The target was a phasin domain-containing protein from Cyanophyceae.

Target sequence: MPKKSKDIKHQIEKTLHTVADVAQEQYQKNIKKAHKTVDKQVDVVRDRLEEFDSWAVESVNEALENVEKNLEKQVSKTVSRIQKAAQKVAKSALDKLK

Starting minibinder sequence: SEERKAELEARIIELQEQNLALLEEMKAINDQDVIVEDPSLSPGGQRAVNVSRLIDSVNAFARTGDRIESNLQRIADLLEELAAA

The two are predicted to dock like this:
Amino acid sequence: MPKKSKDIKHQIEKTLHTVADVAQEQYQKNIKKAHKTVDKQVDVVRDRLEEFDSWAVESVNEALENVEKNLEKQVSKTVSRIQKAAQKVAKSALDKLK
Amino acid sequence: SEERKAELEARIIELQEQNLALLEEMKAINDQDVIVEDPSLSPGGQRAVNVSRLIDSVNAFARTGDRIESNLQRIADLLEELAAA
Repeated sequence: MPKKSKDIKHQIEKTLHTVADVAQEQYQKNIKKAHKTVDKQVDVVRDRLEEFDSWAVESVNEALENVEKNLEKQVSKTVSRIQKAAQKVAKSALDKLK
Repeated sequence: SEERKAELEARIIELQEQNLALLEEMKAINDQDVIVEDPSLSPGGQRAVNVSRLIDSVNAFARTGDRIESNLQRIADLLEELAAA
């Protein structure tokens, strides 16, 4: 089995790159989705001005923007941790196999 | 020993396969539309449902990501054991 360890290292590296790349891609998709969802709800509130005082509309929209910011932080933190763990595998552990 | 090395490699491969499945789950979570129109709901009720669905989607994304990170940390530990074996 003289080539087995080279094969597993290459497979781990390939999967690691896939994890890192897909996680970054999904981060960008999630941010766009959250922004689109919140913008849609802001537009609905603005279109219904006769149902609310303008002060009340502004308060609701501010709360929606705060929810969006909090969700973006959660997604960013999640993906950052995945990227850091992937870097740990690549730099600290995988290089030691030789 | 060769037996220990083979066992460690098998565990690493299993964790990598779990991570590939978790990536597919993450894609599926993001592909779901969170905006729903329900004519029985007021505009405020519709907004509350759509925001709740977005929060649930982000929480599911985060849980999936936590599992991926945990598996990567375990893979790193197993690689260090493999290098020492």

All structures and effects described here were predicted by computation, and none was measured experimentally.

## Candidate 1: L23I

The binder edit L23I, in helix 1, was predicted to be neutral and was not kept. Leucine lay against target T18, V19 and V22, whereas isoleucine reached only the valines. Aliphatic contact with these valines appeared to be sufficient.

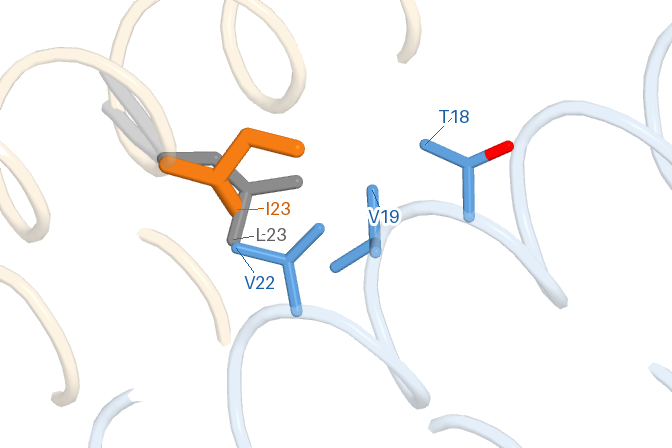
L23I beside target T18, V19 and V22, with the old side chain in gray, the new one in orange and target residues in blue. The close-ups each come from a single predicted structure, whose polar contacts are dashed; the text follows the consensus of the predictions, so the two can differ.

## Candidate 2: Q16R, R47L and L79P

With Q16R in helix 1 and R47L and L79P in helix 2, computed binding fell sharply. Originally, Q16 hydrogen-bonded to the backbone of target I12, R47 met target Q41, V45, V60 and L64, and L79 met target A93, L94 and L97. The edited binder could not be placed reliably. Proline may have disrupted helix 2, but its effect was not isolated.

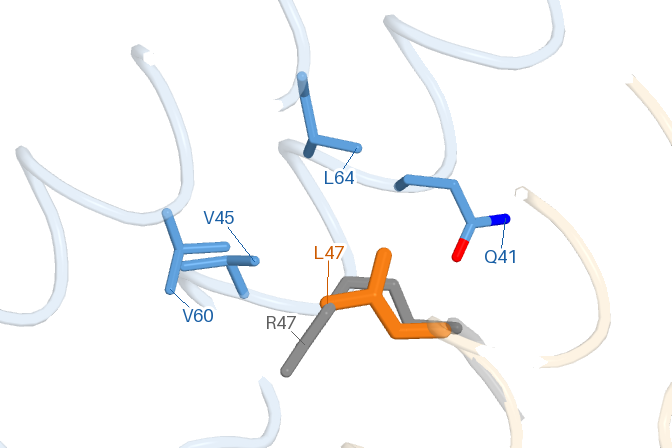
R47L, with target Q41, V45, V60 and L64.

## Candidate 3: G65L

G65L, in helix 2, was predicted to be strongly deleterious. Glycine only grazed target T78 and I82, and the leucine variant gave no dependable model of the complex. The helices probably approached too closely here to admit a bulky side chain.

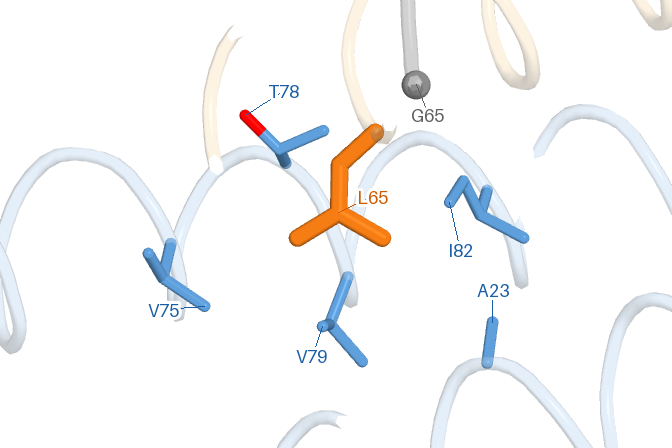
G65L among target A23, V75, T78, V79 and I82.

## Candidate 4: E9F

Predicted affinity was much lower with E9F, early in helix 1. Glutamate had rested against target I8, while phenylalanine met target I12 and the binder took a different pose. The aromatic ring may have favored a poorer overall arrangement.

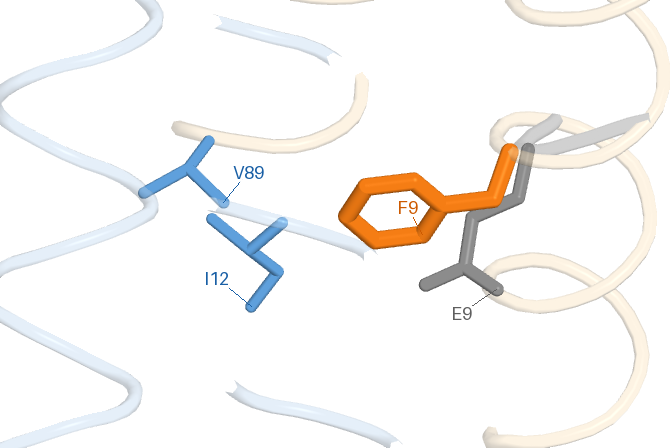
E9F with target I12 and V89, the old binder overlaid on the new pose.

## Candidate 5: V58T and A62V

Together, V58T and A62V in helix 2 were expected to help, and this candidate replaced the start as the best design so far. V58 had contacted target L71, Q74 and V75. Threonine retained only L71, while V62, one turn along, added target V75 to the Q74 contact that alanine had made. Binder D31 also gained a salt bridge to target K29, although binder N59 lost its hydrogen bond to Q74. Redistributed packing may explain the gain, but neither edit was tested alone.

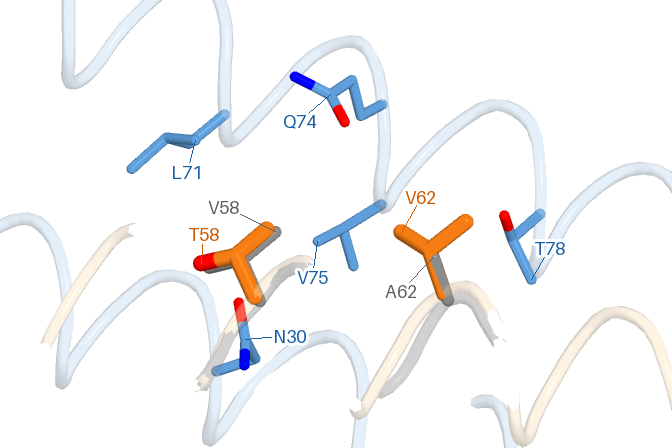
V58T and A62V facing target N30, L71, Q74, V75 and T78.

## Candidate 6: G65N

The candidate adding G65N was predicted to bind worse than the best design so far. Asparagine made fuller contact than glycine with target T78 and I82, but binder F61 lost target V79, and the salt bridge to target K29 disappeared. As with leucine, the result suggested that there was little room for a side chain.

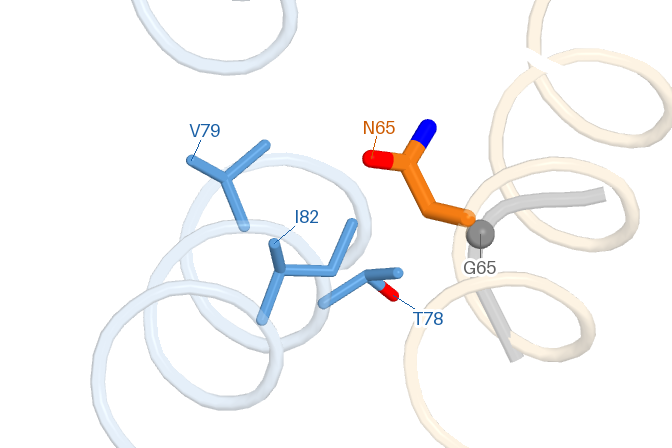
G65N next to target T78, V79 and I82.

## Candidate 7: R47Q and L79I

Computed binding was essentially unchanged by R47Q and L79I, and neither was retained. Q47 kept target Q41 but gave up V60 and L64. I79 kept target A93 and L97 and exchanged L94 for I12 and S92. Unless the edits offset each other, arginine's reach was dispensable and a similar-sized aliphatic residue could stand in for leucine.

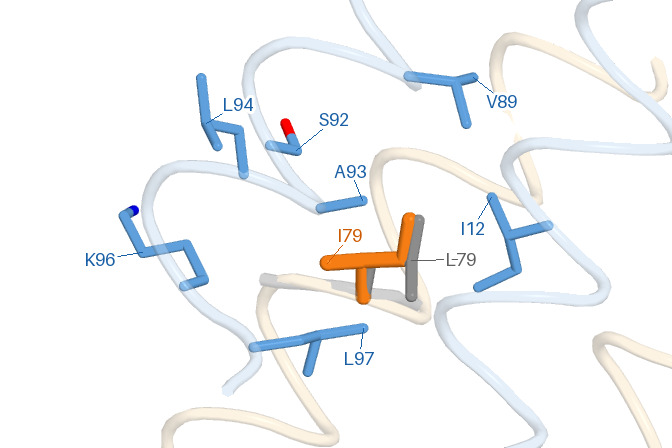
L79I amid target I12, V89, S92, A93, L94, K96 and L97.

## Candidate 8: D77A and L79F

D77A and L79F, late in helix 2, were expected to hurt considerably. D77 had only brushed target K88, and alanine made no stable contact. F79 kept target A93 but shifted from L94 and L97 toward I12, V89, S92 and K96, and binder Q16 lost its hydrogen bond to the target backbone. The ring may have crowded this site, although D77A could also have contributed.

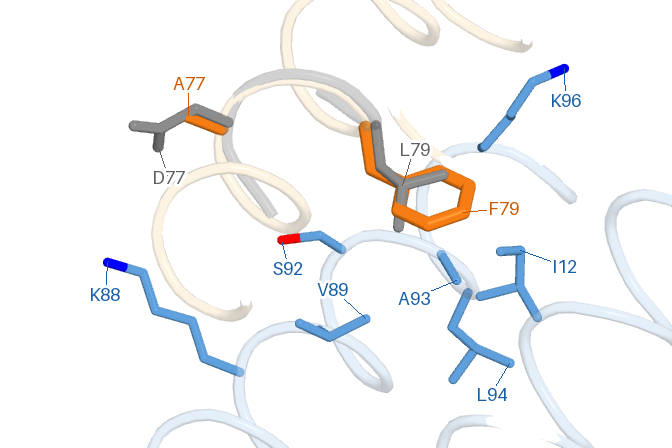
L79F and D77A, with target I12, K88, V89, S92, A93, L94 and K96.

## Candidate 9: I12E and K27R

Combining I12E and K27R in helix 1 lowered predicted affinity greatly. Binder E12 still touched target I12, placing a carboxylate against a nonpolar side chain, while R27 kept target Q26 and added V22. Binder Q16 lost its hydrogen bond, and binder L79 lost target L94 and L97. The poorly matched charge seemed the likelier cause, but the edits were not separated.

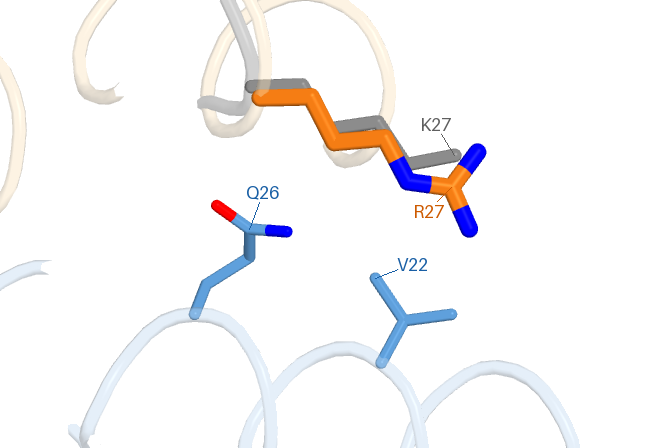
K27R alongside target V22 and Q26.

## Candidate 10: S57Q and E69I

The helix 2 edits S57Q and E69I were predicted to be highly deleterious. Serine had hydrogen-bonded to target K33, whereas glutamine only skimmed N30 and K33. I69 kept contact with target R81 and added I82, but could not complement arginine's charge as glutamate could. The hydrogen bond from binder Q16 was also lost. Lost polar interactions may have outweighed the added packing.

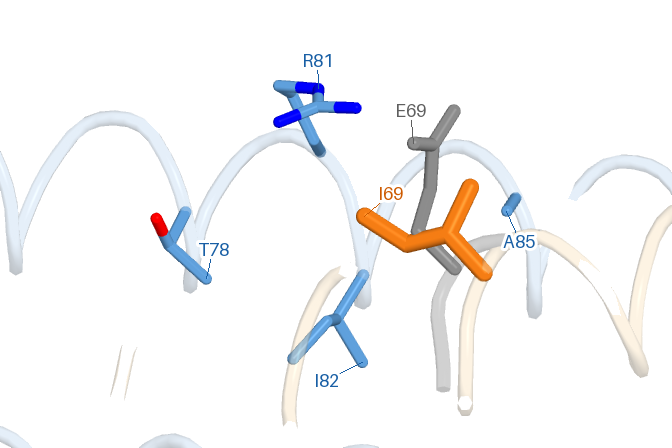
E69I near target T78, R81, I82 and A85.

## Candidate 11: V34Y and I68T

Computed binding dropped steeply with V34Y in the connecting loop and I68T in helix 2. Tyrosine kept valine's contact with target K33 but lost T37. Threonine still met target I82, though with less nonpolar surface than isoleucine. Binder M26 lost target Q26, and binder Q16 again lost its hydrogen bond. Either edit could have loosened the fit.

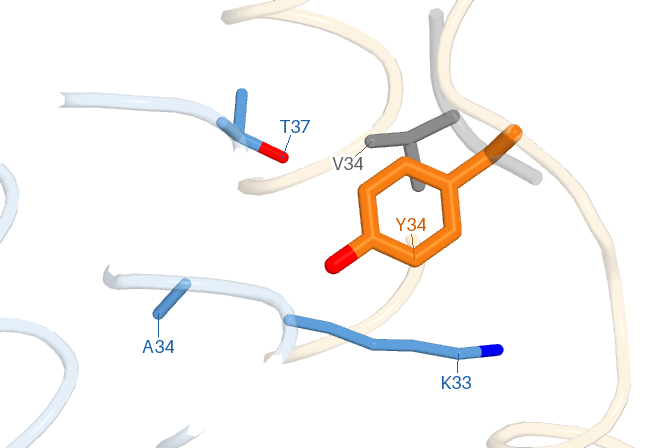
V34Y beside target K33, A34 and T37.

## Candidate 12: I35D, R47I and V62D

I35D in the loop, with R47I and V62D in helix 2, was predicted to be beneficial, and all three were carried forward. I35 had lain against target T37 and K40, whereas aspartate formed a salt bridge with K40. I47 kept target Q41 and traded V60 and L64 for V44 and F52, while nearby binder P43 gained target E51 and F52. In place of valine's packing with target Q74 and V75, D62 hydrogen-bonded to Q74 and T78. Each new side chain plausibly suited its partners, but their separate contributions were unresolved.

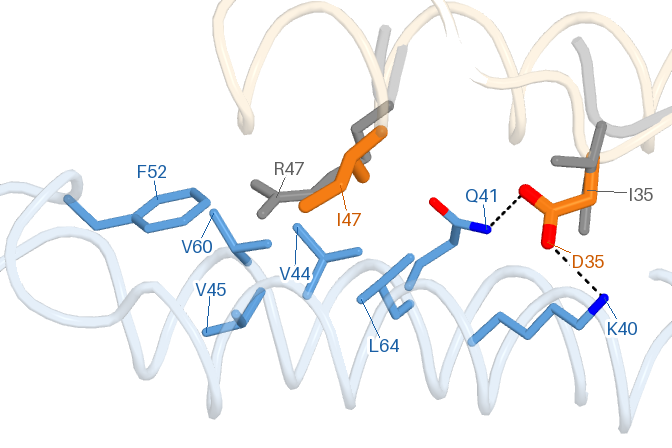
R47I and I35D, with target K40, Q41, V44, V45, F52, V60 and L64.

## Candidate 13: P43A

Predicted affinity was higher with P43A, at the start of helix 2, and this candidate became the best design so far. Alanine preserved proline's contacts with target R48, E51 and F52 and added a hydrogen bond from its backbone to E51. Proline lacks an amide hydrogen, so supplying that donor probably accounted for the gain.

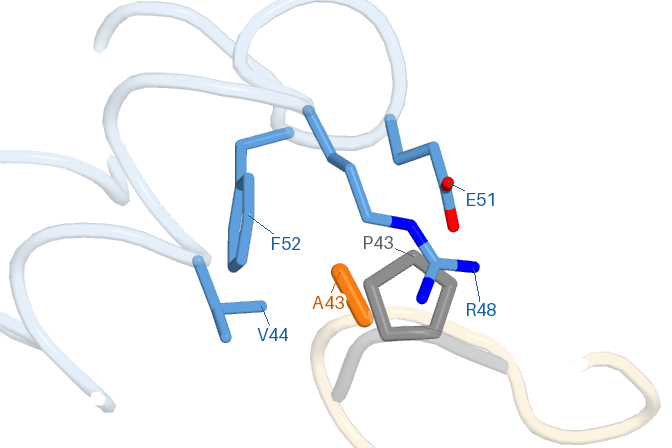
P43A with target V44, R48, E51 and F52.

## Candidate 14: E80D

E80D, near the end of helix 2, was expected neither to help nor to hurt and was not adopted. Both acids formed a salt bridge with target K96, suggesting that the flexible lysine accommodated either length.

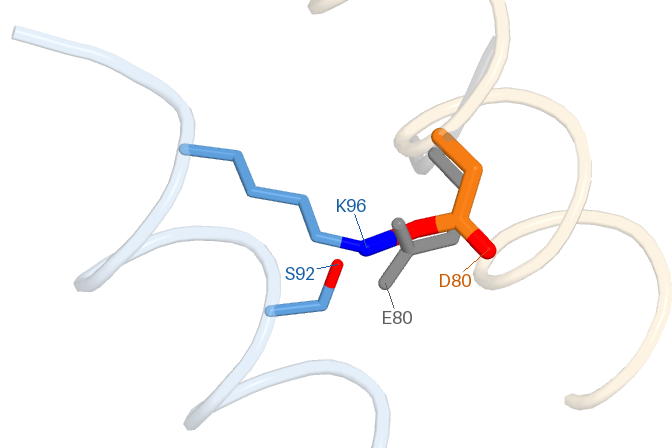
E80D near target S92 and K96.

## Candidate 15: N19I, T58V and D62T

With N19I in helix 1 and T58V and D62T in helix 2, the binder was predicted to bind about as well, so the best design so far stood. I19 touched target V19 more lightly than asparagine had. V58 added target Q74 and V75 to L71, while T62 kept the hydrogen bond to target Q74 but lost those to Y27 and T78. Added packing may have balanced the lost polar contacts.

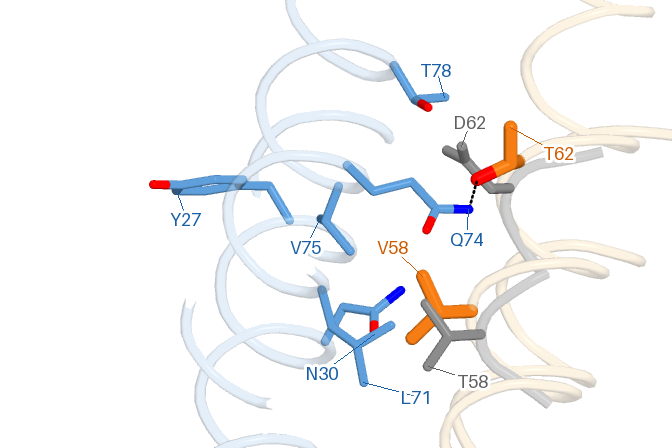
D62T and T58V facing target Y27, N30, L71, Q74, V75 and T78.

## Candidate 16: I13M

The helix 1 edit I13M left computed binding about level and was not kept. Methionine contacted target I8 as isoleucine had, consistent with a site that accepted either hydrophobic shape.

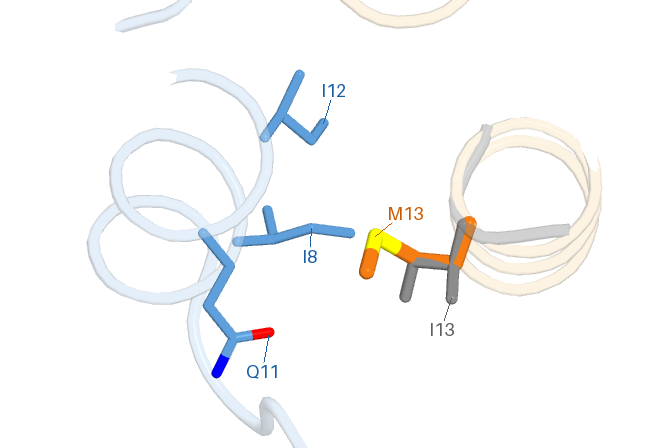
I13M beside target I8, Q11 and I12.

## Candidate 17: S42Q and F61I

S42Q in the loop and F61I in helix 2 were together expected to hurt. Both serine and glutamine made only marginal contact with target R48 and E51. F61 had spanned target Q26, Y27 and N30, whereas I61 engaged only Y27, through packing and a backbone hydrogen bond. Loss of the broad aromatic face was the more plausible cause, though it was not tested alone.

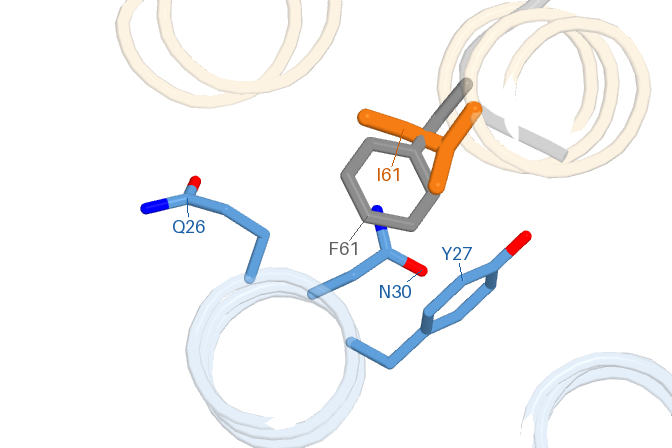
F61I with target Q26, Y27 and N30.

## Candidate 18: L54W

L54W, in helix 2, was predicted to be neutral and was not carried forward. Tryptophan kept leucine's contacts with target A34, T37 and L71 and extended to V38, V67 and E68, while binder M26 and F61 lost target Y27. The contacts did not clearly explain why the larger footprint brought no benefit.

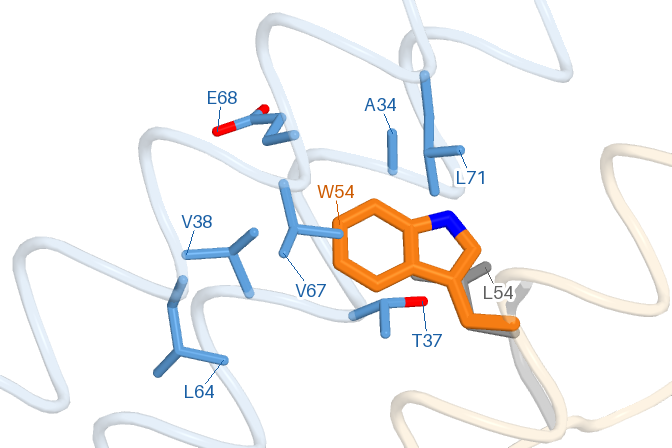
L54W among target A34, T37, V38, L64, V67, E68 and L71.

## Final design

Candidate 13 was the best overall and was predicted to bind far better than the start, from which it differed by I35D, P43A, R47I, V58T and A62D.

Final sequence: SEERKAELEARIIELQEQNLALLEEMKAINDQDVDVEDPSLSAGGQIAVNVSRLIDSTNAFDRTGDRIESNLQRIADLLEELAAA

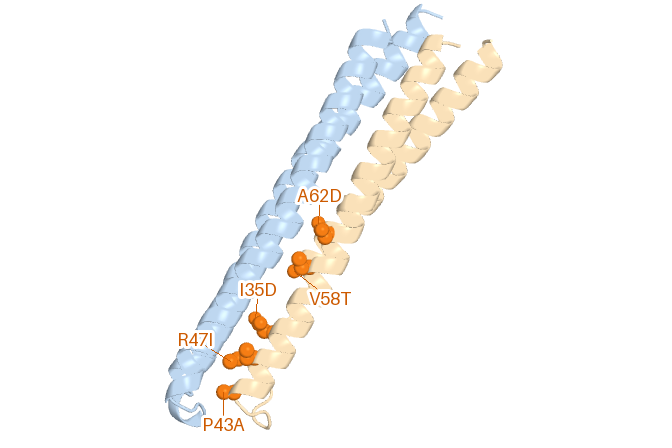
The final complex, with the target in pale blue, the binder in pale orange and side chains that differ from the start as orange spheres.

The predictions favored a binder that laid aliphatic side chains along the target's helices. Binder I12, I13 and L23 covered the target stretch from I8 to A23, and binder V34, I47 and L54 met target T37, V44 and L71. Binder I68, L72 and L79 followed the target from I82 to L97. An aromatic ring appeared preferable at binder position 61, and glycine at 65.

The favored polar groups had specific partners. Binder Q16 and N30 hydrogen-bonded to the target backbone, binder D62 to target Y27, Q74 and T78, and the backbone of binder A43 to target E51. Acids at binder position 35, at 66 and 69, and at 80 paired with target K40, R81 and K96, respectively. Binder positions 13, 23, 54 and 80 tolerated replacements that preserved hydrophobicity or charge.

The predictions disfavored larger residues at binder position 65, phenylalanine at 9 and proline at 43. With less certainty, because the edits came in combination, they also argued against charge at 12, proline or an aromatic ring at 79, tyrosine at 34, threonine at 68, and disruption of the polar interactions at 16, 57 and 69.